# Fitting a nanobody to the RRM domain of TOFU-6

The site on the RRM domain of the Caenorhabditis elegans embryonic developmental protein TOFU-6 posed a problem of mixed chemistry. Hydrophobic side chains lay among amides, acids and a stretch of accessible backbone, so a binder had to cover greasy surface without stranding polar groups. All structures and outcomes here are a structural model's predictions, plausible but never verified by measurement.

Target sequence: AGFHIRNIPKAWNDWNLFHVFQNFGKVSYCRVVGQSNDGQVQLGFVNMMSVADADEVRKNLNDGNLIGENFTLKVTDHKN

Starting nanobody: EVQLVESGGGLVQAGGSLRLSCAASGSNFETRHQRWYRQAPGKQRELVASIFRSGLTLYVDSVKGRFTISRDNAENTLYLQMNSLKPEDTAVYYCWDYDLARPNKSYWGQGTQVTVSS

Predicted starting complex, target first:
């Protein structure tokens, strides 16, 4: 089960994204893959190891978002 | 057995600030997943902010940028700094503590009243 991640801070790399999602369970894949058209934010993908791990992510979303002190990640289900 | 005691609530004018504390007793305060919740009159208790074992903090949209959750593990104390308070923030605030070492074992405080007047 995977997620498409938007609104990733410009300074983040794969490790920053991994560190966030590791709080919900085991991460099997995590990659920052590109920038938005205006270059202000980044895009990425995260796959959790199991369905249970992915469900833990969903339980922590607030209207599709993970809202931290210095970030807001927009998280949607990633379809093949 | 763990007891949680909130303090720091009170009456404050809109735009003001309060700092809530939640003191834990009777347990080791090391590897905890902790939260603040609130309940306004006639409404269901709702999550406000979370702090994970790793130190990651998460918020609901309505408090982002105004509230900060933090903790002091040496003092066994969880905090909620509330700035730019609005009348809509009026509620009883509860701390919640989940013991990661004992699944399904969570604890609630008794609550502290926050009232924000216009």
């Amino acid at each position: 089960a995977g997620f498409h991640i938007r609104n990733i801070p410009k300074a983040w790399n794969d490790w920053n994204l991994f560190h966030v999602f590791q709080n919900f369970g085991k991460v099997s894949y995590c990659r920052v893959v590109g920038q938005s058209n205006d270059g202000q934010v980044q895009l990425g993908f995260v796959n959790m190891m199991s369905v249970a791990d992915a469900d833990e992510v969903r339980k922590n979303l607030n209207d599709g978002n993970l809202i931290g002190e210095n970030f807001t990640l927009k998280v949607t289900d990633h379809k093949n | 057995e763990v007891q949680l005691v909130e303090s720091g609530g009170g009456l404050v004018q809109a735009g003001g600030s309060l700092r809530l504390s939640c003191a834990a007793s009777g347990s080791n305060f090391e590897t905890r997943h902790q939260r603040w919740y609130r309940q306004a009159p006639g409404k269901q208790r709702e999550l406000v902010a979370s702090i994970f074992r790793s130190g990651l903090t998460l918020y609901v949209d309505s408090v982002k940028g105004r509230f900060t959750i933090s903790r002091d593990n040496a003092e066994n104390t969880l905090y909620l700094q509330m700035n730019s308070l609005k009348p809509e923030d009026t509620a009883v605030y509860y701390c919640w503590d989940y013991d990661l070492a004992r699944p399904n074992k969570s604890y609630w405080g008794q609550g502290t009243q926050v009232t924000v007047s216009s």

Numbering runs sequentially along each chain, not by an antibody scheme. The nanobody began with CDR2 lying across the target's helical Val20, Asn23 and Phe24 and its strand and loop from Leu66 to Phe71. Nanobody framework residues Val60, Asp61 and Lys64 reached the target's Asn62, Ile67 and Thr72. Each step changed the working design, meaning the best nanobody so far.

## 1. T57S and L58K

In CDR2, Thr57 grazed the target's Ile67, Gly68 and Glu69, while Leu58 rested against its Phe24, Leu66 and Phe71. On computational assessment, T57S with L58K seemed to hurt binding badly. No reliable pose emerged, and both were dropped. Placing a charge among hydrophobic residues was the likelier cost, though the changes were not separated.

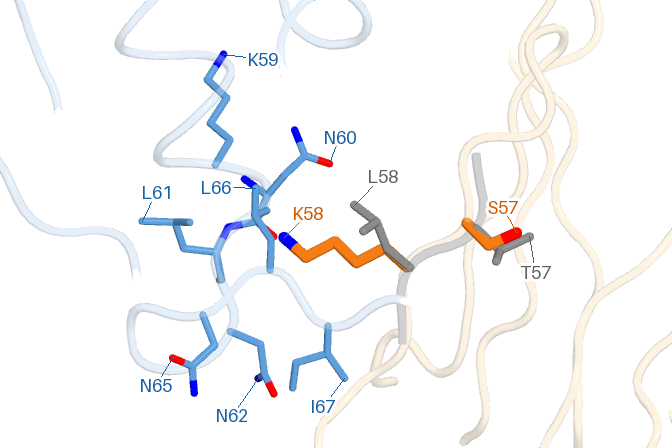
L58K and T57S laid onto the earlier pose near target Asn60, Leu66 and Ile67, with old side chains gray, new ones orange and target residues blue. Here and below, any dashes link polar atoms that lie close in one sampled model; the text counts only contacts that most of the models share.

## 2. F52W, L56I and T57I

Phe52 lay against the target's Asn23 and Phe24, Leu56 met its Val20, Asn23 and Phe71, and Thr57 skimmed its loop. The binder carrying these three CDR2 changes was predicted to underperform the working design by far. It could not be placed confidently. All three new residues were hydrophobic, so altered shape may have been the trouble.

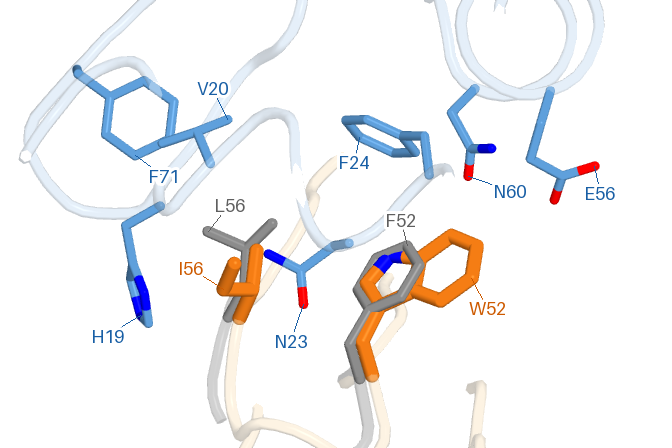
L56I and F52W laid onto the earlier pose beside target Val20, Asn23, Phe24 and Phe71.

## 3. S54F, L58F and K105R

Ser54 in CDR2 hydrogen-bonded to the target's Asn23, Leu58 occupied the hydrophobic patch, and Lys105 in CDR3 had no lasting contact. Predicted binding by this variant trailed far behind that of the working design. No convincing complex formed. Either new ring might have crowded the interface, but the cause could not be assigned.

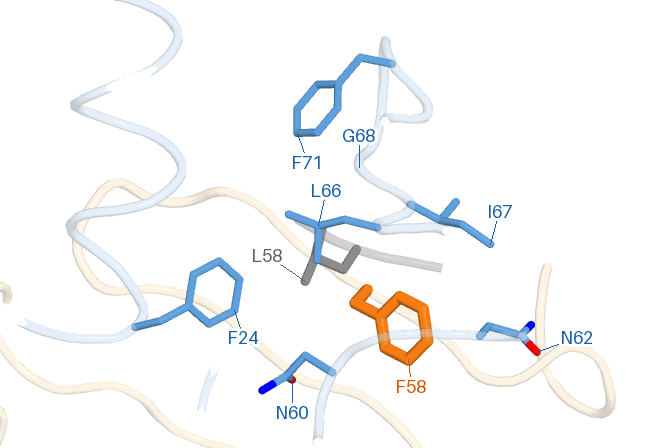
L58F among target Phe24, Leu66 and Phe71.

## 4. F52Q and L58K

Phe52 and Leu58 both leaned on the target's Phe24. Checked in silico, F52Q with L58K looked like a severe downgrade. The model found no dependable pose, plausibly because two hydrophobic partners of that ring had become polar at once.

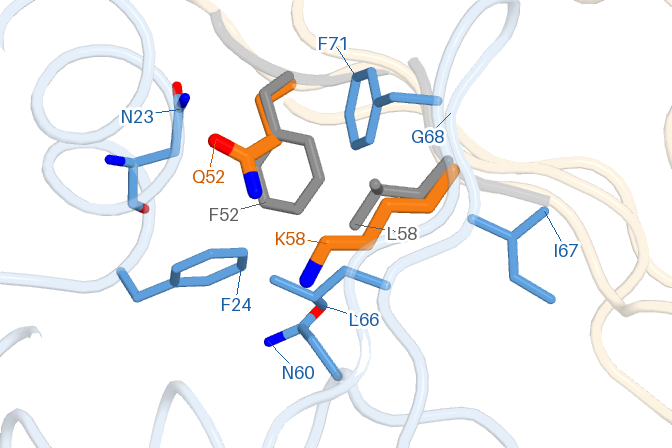
L58K and F52Q laid onto the earlier pose near target Asn23, Phe24 and Leu66.

## 5. Y59F

Tyr59 in CDR2 made a backbone-to-backbone hydrogen bond with the target's Ile67 and lay against its Gly68 and Glu69. Following Y59F, predicted binding was enhanced, and this became the working design. Phe59 kept the same contacts, so they did not explain the gain. Perhaps the ring did the useful work while the hydroxyl cost something to desolvate.

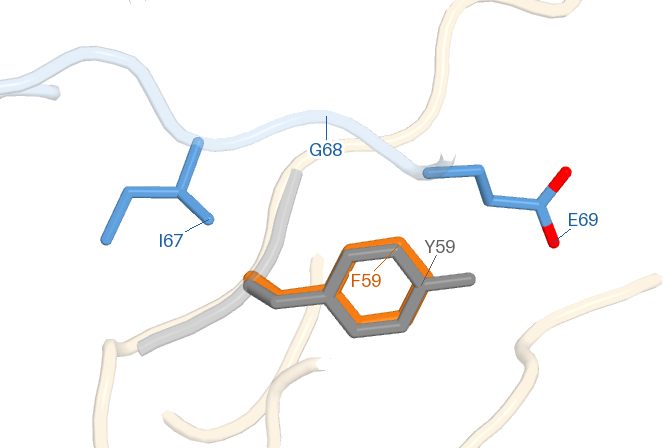
Y59F beside target Ile67, Gly68 and Glu69.

## 6. F52Q, T57K and F59Y

Phe52 touched the target's Asn23 and Phe24, while Thr57 brushed the loop that Phe59 covered. For the variant with F52Q, T57K and F59Y, the modelled interface bound far worse. It had no trustworthy pose. Tyr59 had supported one in the starting design, so suspicion fell on the other two changes.

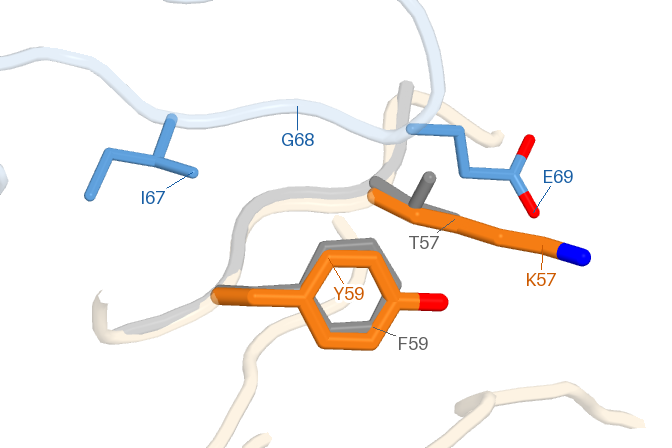
F59Y and T57K near target Ile67, Gly68 and Glu69.

## 7. L58Q

In the working design, Leu58's steady partner was the target's Phe24. A computational look at L58Q suggested that it hurt binding greatly. This change alone left no confident placement. Glutamine is close to leucine in size, so its polar amide probably suited the hydrophobic surroundings poorly.

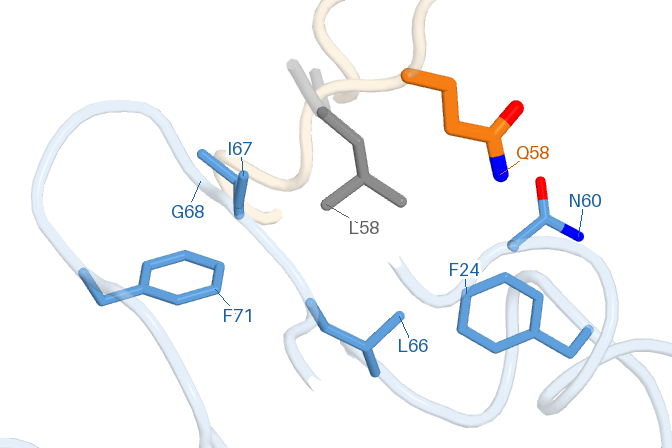
L58Q near target Phe24, Leu66 and Phe71.

## 8. T57V and L58E

Thr57 lightly touched the target's Ile67 to Glu69, and Leu58 met its Phe24. The binder carrying T57V and L58E fell far short of the working design in predicted binding. No reliable complex appeared. Valine preserves threonine's shape, so the carboxylate beside a hydrophobic patch seemed the likelier liability.

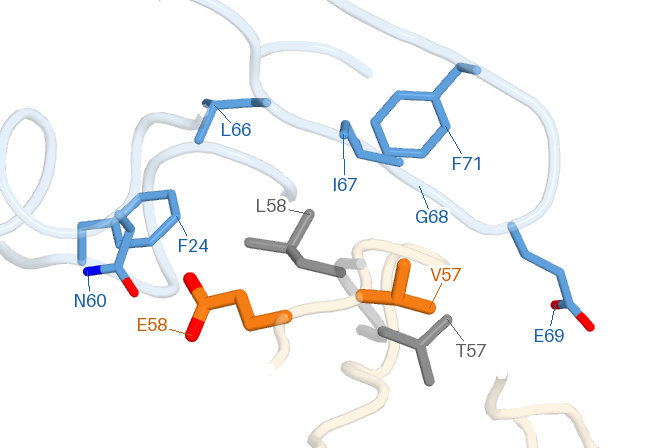
L58E and T57V near target Phe24, Leu66, Ile67 and Glu69.

## 9. F59D

Phe59 covered the target's Gly68 and Glu69 and paired backbones with its Ile67. Computed binding by the F59D variant lagged far behind that of the working design. The pose became uncertain. Aspartate removed the ring and brought a negative charge near the target's Glu69, and either could have mattered.

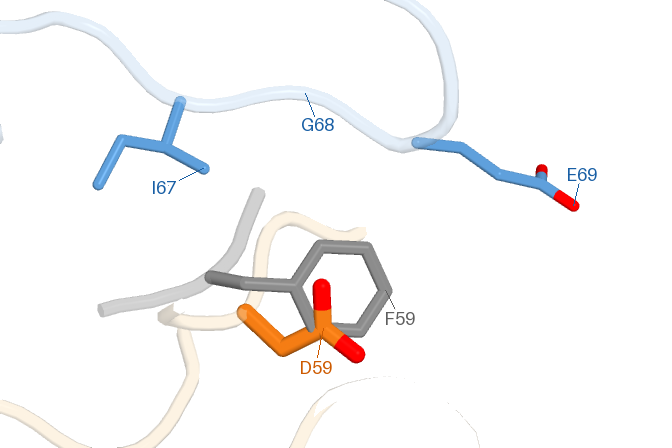
F59D beside target Ile67, Gly68 and Glu69.

## 10. L56F and L58N

Leu56 contacted the target's Asn23 and Phe71, and Leu58 its Phe24. In silico, L56F with L58N looked like a major downgrade. The nanobody could not be positioned reliably. An amide at 58 had been enough for that in step 7, so little could be learned about Phe56.

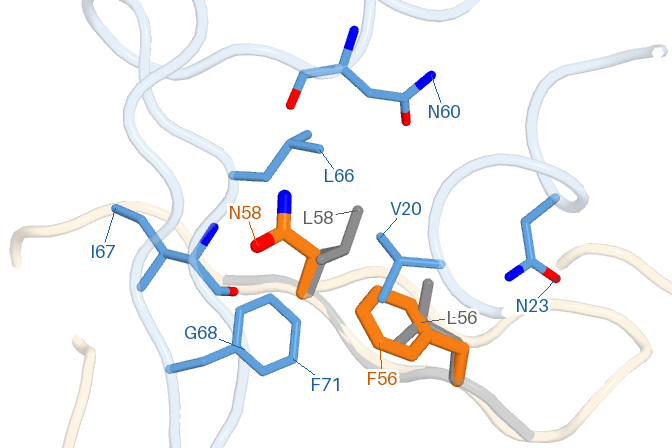
L56F and L58N laid onto the earlier pose near target Val20, Asn23, Leu66 and Phe71.

## 11. R35Q

Arg35 in CDR1 had no persistent contact with the target. Following R35Q, predicted binding was reduced, and arginine stayed. Gln35 made no steady contact either, leaving the loss unexplained. Arginine may have contributed through its charge or fleeting hydrogen bonds.

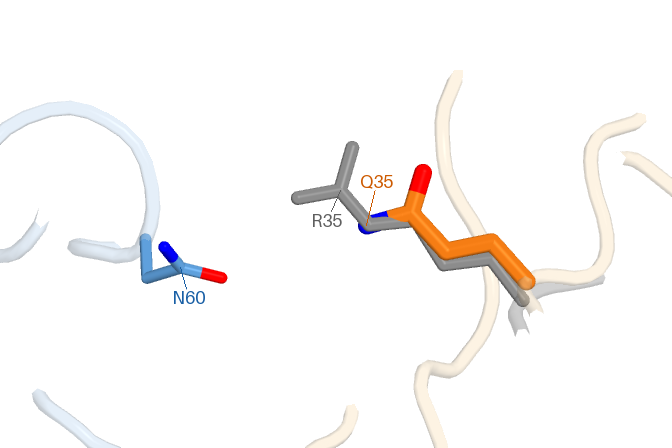
R35Q near target Asn60.

## 12. L58F

Leu58 still sat against the target's Phe24. For the L58F variant, the interface was predicted to bind much worse. No credible pose remained, although the side chain was still hydrophobic, suggesting that the position selected for shape as well. This change alone could have accounted for step 3.

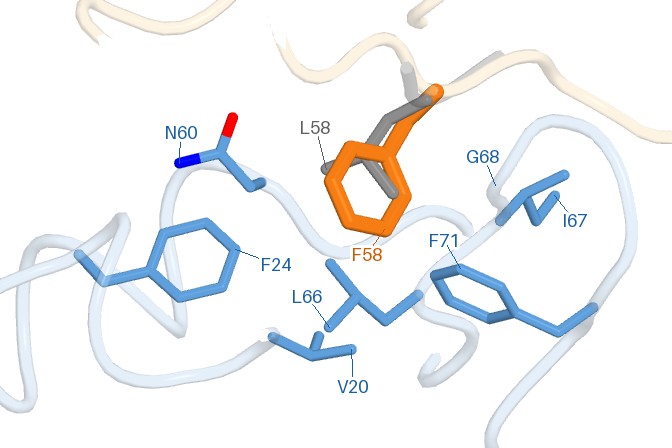
L58F among target Val20, Phe24, Leu66 and Phe71.

## 13. S54R, L58I and F59L

Ser54 hydrogen-bonded to the target's Asn23, Leu58 met its Phe24, and Phe59 lay along its Ile67 to Glu69. On modelling, S54R, L58I and F59L together seemed to hurt binding severely. The model settled on no pose. Isoleucine branches closer to the backbone than leucine and may have fitted poorly, but it was not tested alone.

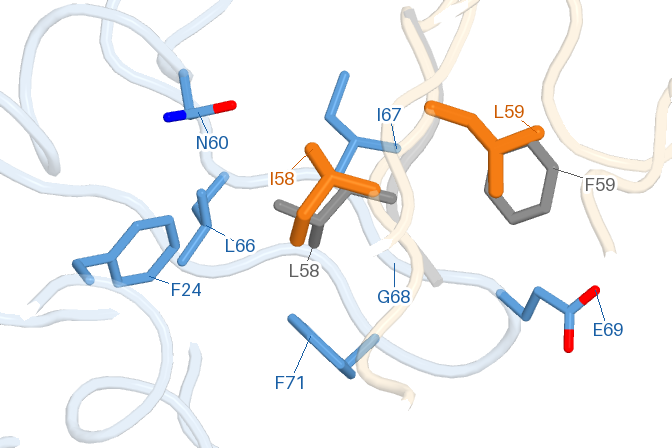
L58I and F59L near target Phe24, Leu66, Gly68 and Glu69.

## 14. F59L

Phe59 supplied both the backbone bond to the target's Ile67 and a ring over its Gly68 and Glu69. The binder carrying only F59L was predicted to underperform the working design heavily. Leu59 kept the bond but lost the packing, which a new contact from binder Asp61 to target Ile67 did not make up for. A flat ring probably covers the exposed backbone at glycine better than a branched chain can.

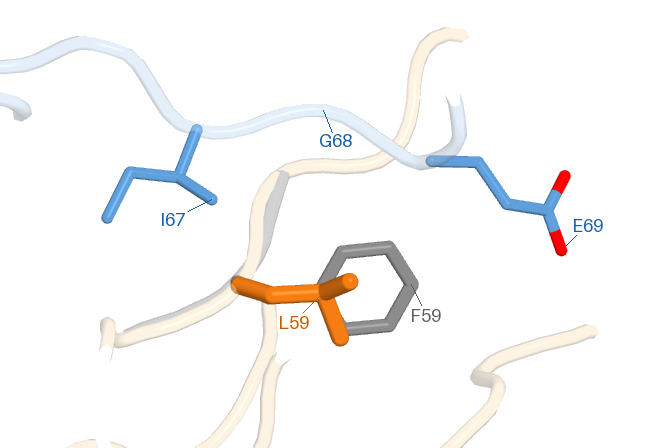
F59L beside target Ile67, Gly68 and Glu69.

## 15. T57I, L58R and F59I

Thr57 grazed the target's Ile67 to Glu69, Leu58 touched its Phe24, and Phe59 held the backbone bond to its Ile67. Predicted binding by this triple variant trailed the working design's by a wide margin.

The pose shifted. Ile57 took over the bond to target Ile67, and Ile59 lost steady contact. Arg58 still touched the target's Phe24, formed a salt bridge with its Glu56, and hydrogen-bonded to its Asn60 and Asn23 backbone. Binder Ser54 and Gly55 also gained contacts. However, binder Phe52, Leu56 and Asp61 let go of target Phe24, Phe71 and Asn62, respectively. The new interactions apparently could not replace the original fit.

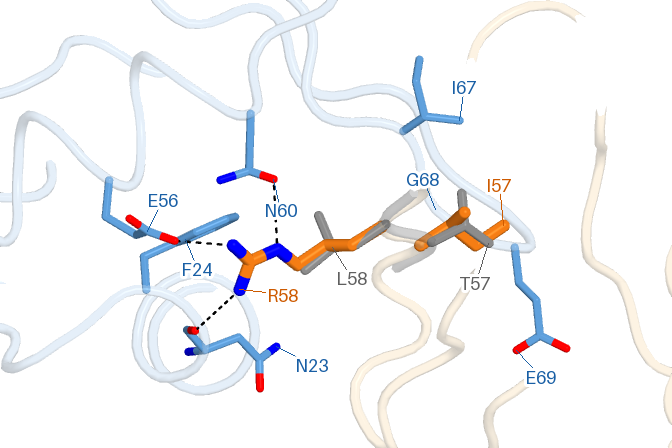
L58R and T57I near target Asn23, Phe24, Glu56, Asn60 and Ile67, with the old binder laid onto the new pose.

## 16. S54F and S106E

Ser54 hydrogen-bonded to the target's Asn23, while Ser106 in CDR3 had no regular partner. Checked in silico, S54F with S106E looked like an upgrade, and both entered the working design. Phe54 lay against the target's Gln22 and Asn23, hydrogen-bonding to the latter through backbone. Binder Phe52 also gained contact with target Asn60, and binder Leu56 with target Phe24. Glu106 made no steady contact, so broader coverage of the helix was the likelier explanation, though the changes were not separated.

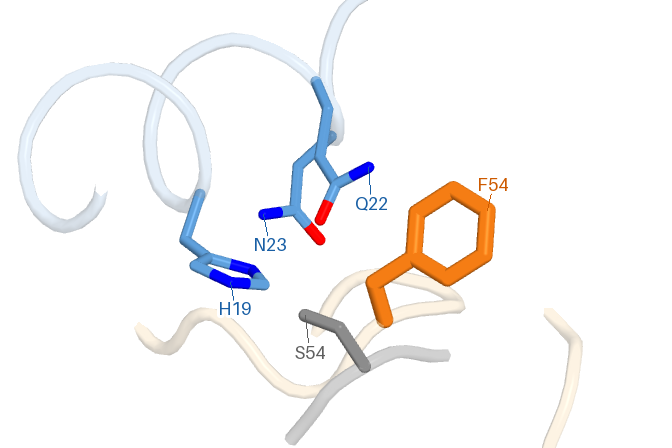
S54F beside target His19, Gln22 and Asn23.

## 17. F54L and F59T

Phe54 covered the target's Gln22 and Asn23, and Phe59 its Gly68 and Glu69. Following F54L and F59T, predicted binding was sharply reduced, and neither was kept. Leu54 retained the same contacts, whereas Thr59 kept only the backbone bond to target Ile67. The resemblance to step 14 pointed toward the missing ring at 59.

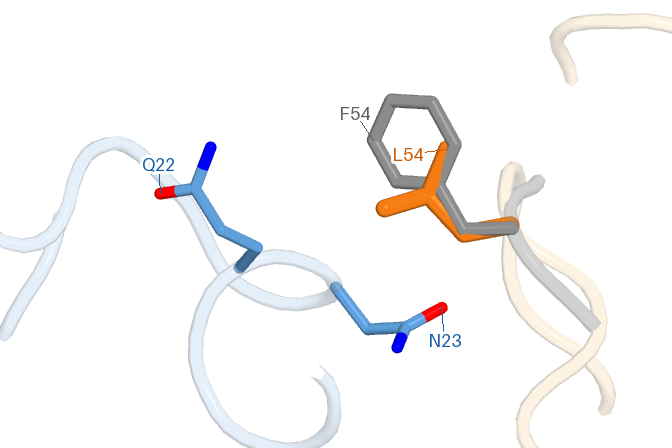
F54L beside target Gln22 and Asn23.

## 18. T57K, Y98R and L100R

Thr57 skimmed the target's Ile67 to Glu69, and neither Tyr98 nor Leu100 in CDR3 had a steady contact. For the variant with T57K, Y98R and L100R, the modelled interface bound better, and all three were kept. Arg98 formed a salt bridge with the target's Glu56, Lys57 still only grazed the loop, and Arg100 found no lasting partner. The bridge was the most visible explanation, but added positive charge near the target's acids may also have helped. That Lys57 was tolerated here cast further suspicion on F52Q in step 6.

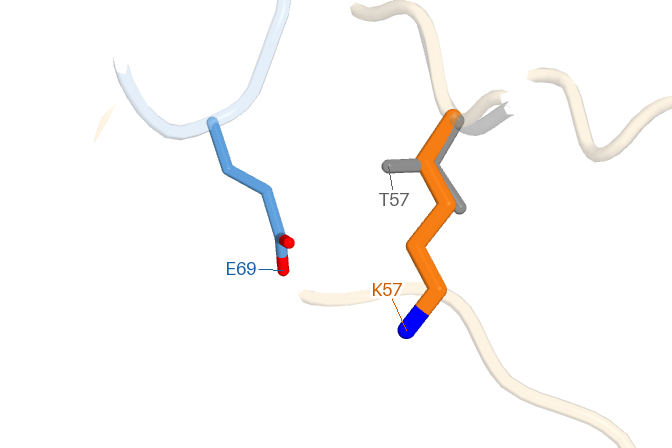
T57K near target Glu69.

## The final design

The best design overall carried S54F, T57K, Y59F, Y98R, L100R and S106E. It was predicted to bind far better than the start, with a confidently modelled interface.

Final nanobody: EVQLVESGGGLVQAGGSLRLSCAASGSNFETRHQRWYRQAPGKQRELVASIFRFGLKLFVDSVKGRFTISRDNAENTLYLQMNSLKPEDTAVYYCWDRDRARPNKEYWGQGTQVTVSS

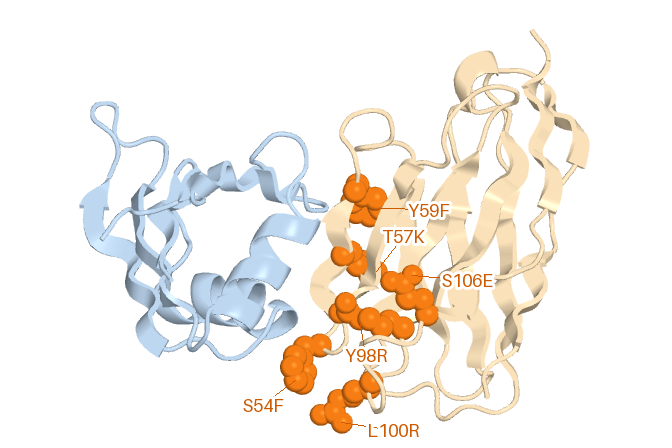
The whole final complex, with the target pale blue, the binder pale orange and side chains that differ from the start as orange spheres.

## What this target wants from a binder

The predictions favored a closely fitted, hydrophobic CDR2. Binder Leu58, against target Phe24 and Leu66 in the final complex, appeared to need both its greasiness and its shape: glutamine and phenylalanine each fared badly alone, and no other replacement appeared in an improved design. Position 59 favored a ring over target Gly68 and Glu69, preferably phenylalanine, along with the backbone bond to target Ile67. Binder Phe52 and Leu56 completed the cover of target Asn23 and Phe24 and seemed worth keeping, although neither was changed alone.

At the edges, the predictions favored designs with binder Phe54 against target Gln22 and Asn23 and binder Arg98 paired with target Glu56, each introduced alongside other changes. Binder Arg35 was preferred over glutamine and finally hydrogen-bonded to target Asn60. The unchanged framework residues Val60, Asp61 and Lys64 held the target's Asn62, Ile67 and Thr72.

The predictions argued against polar, charged or bulkier residues at binder position 58, against losing the ring at 59, and against gaining salt bridges at the expense of the central packing.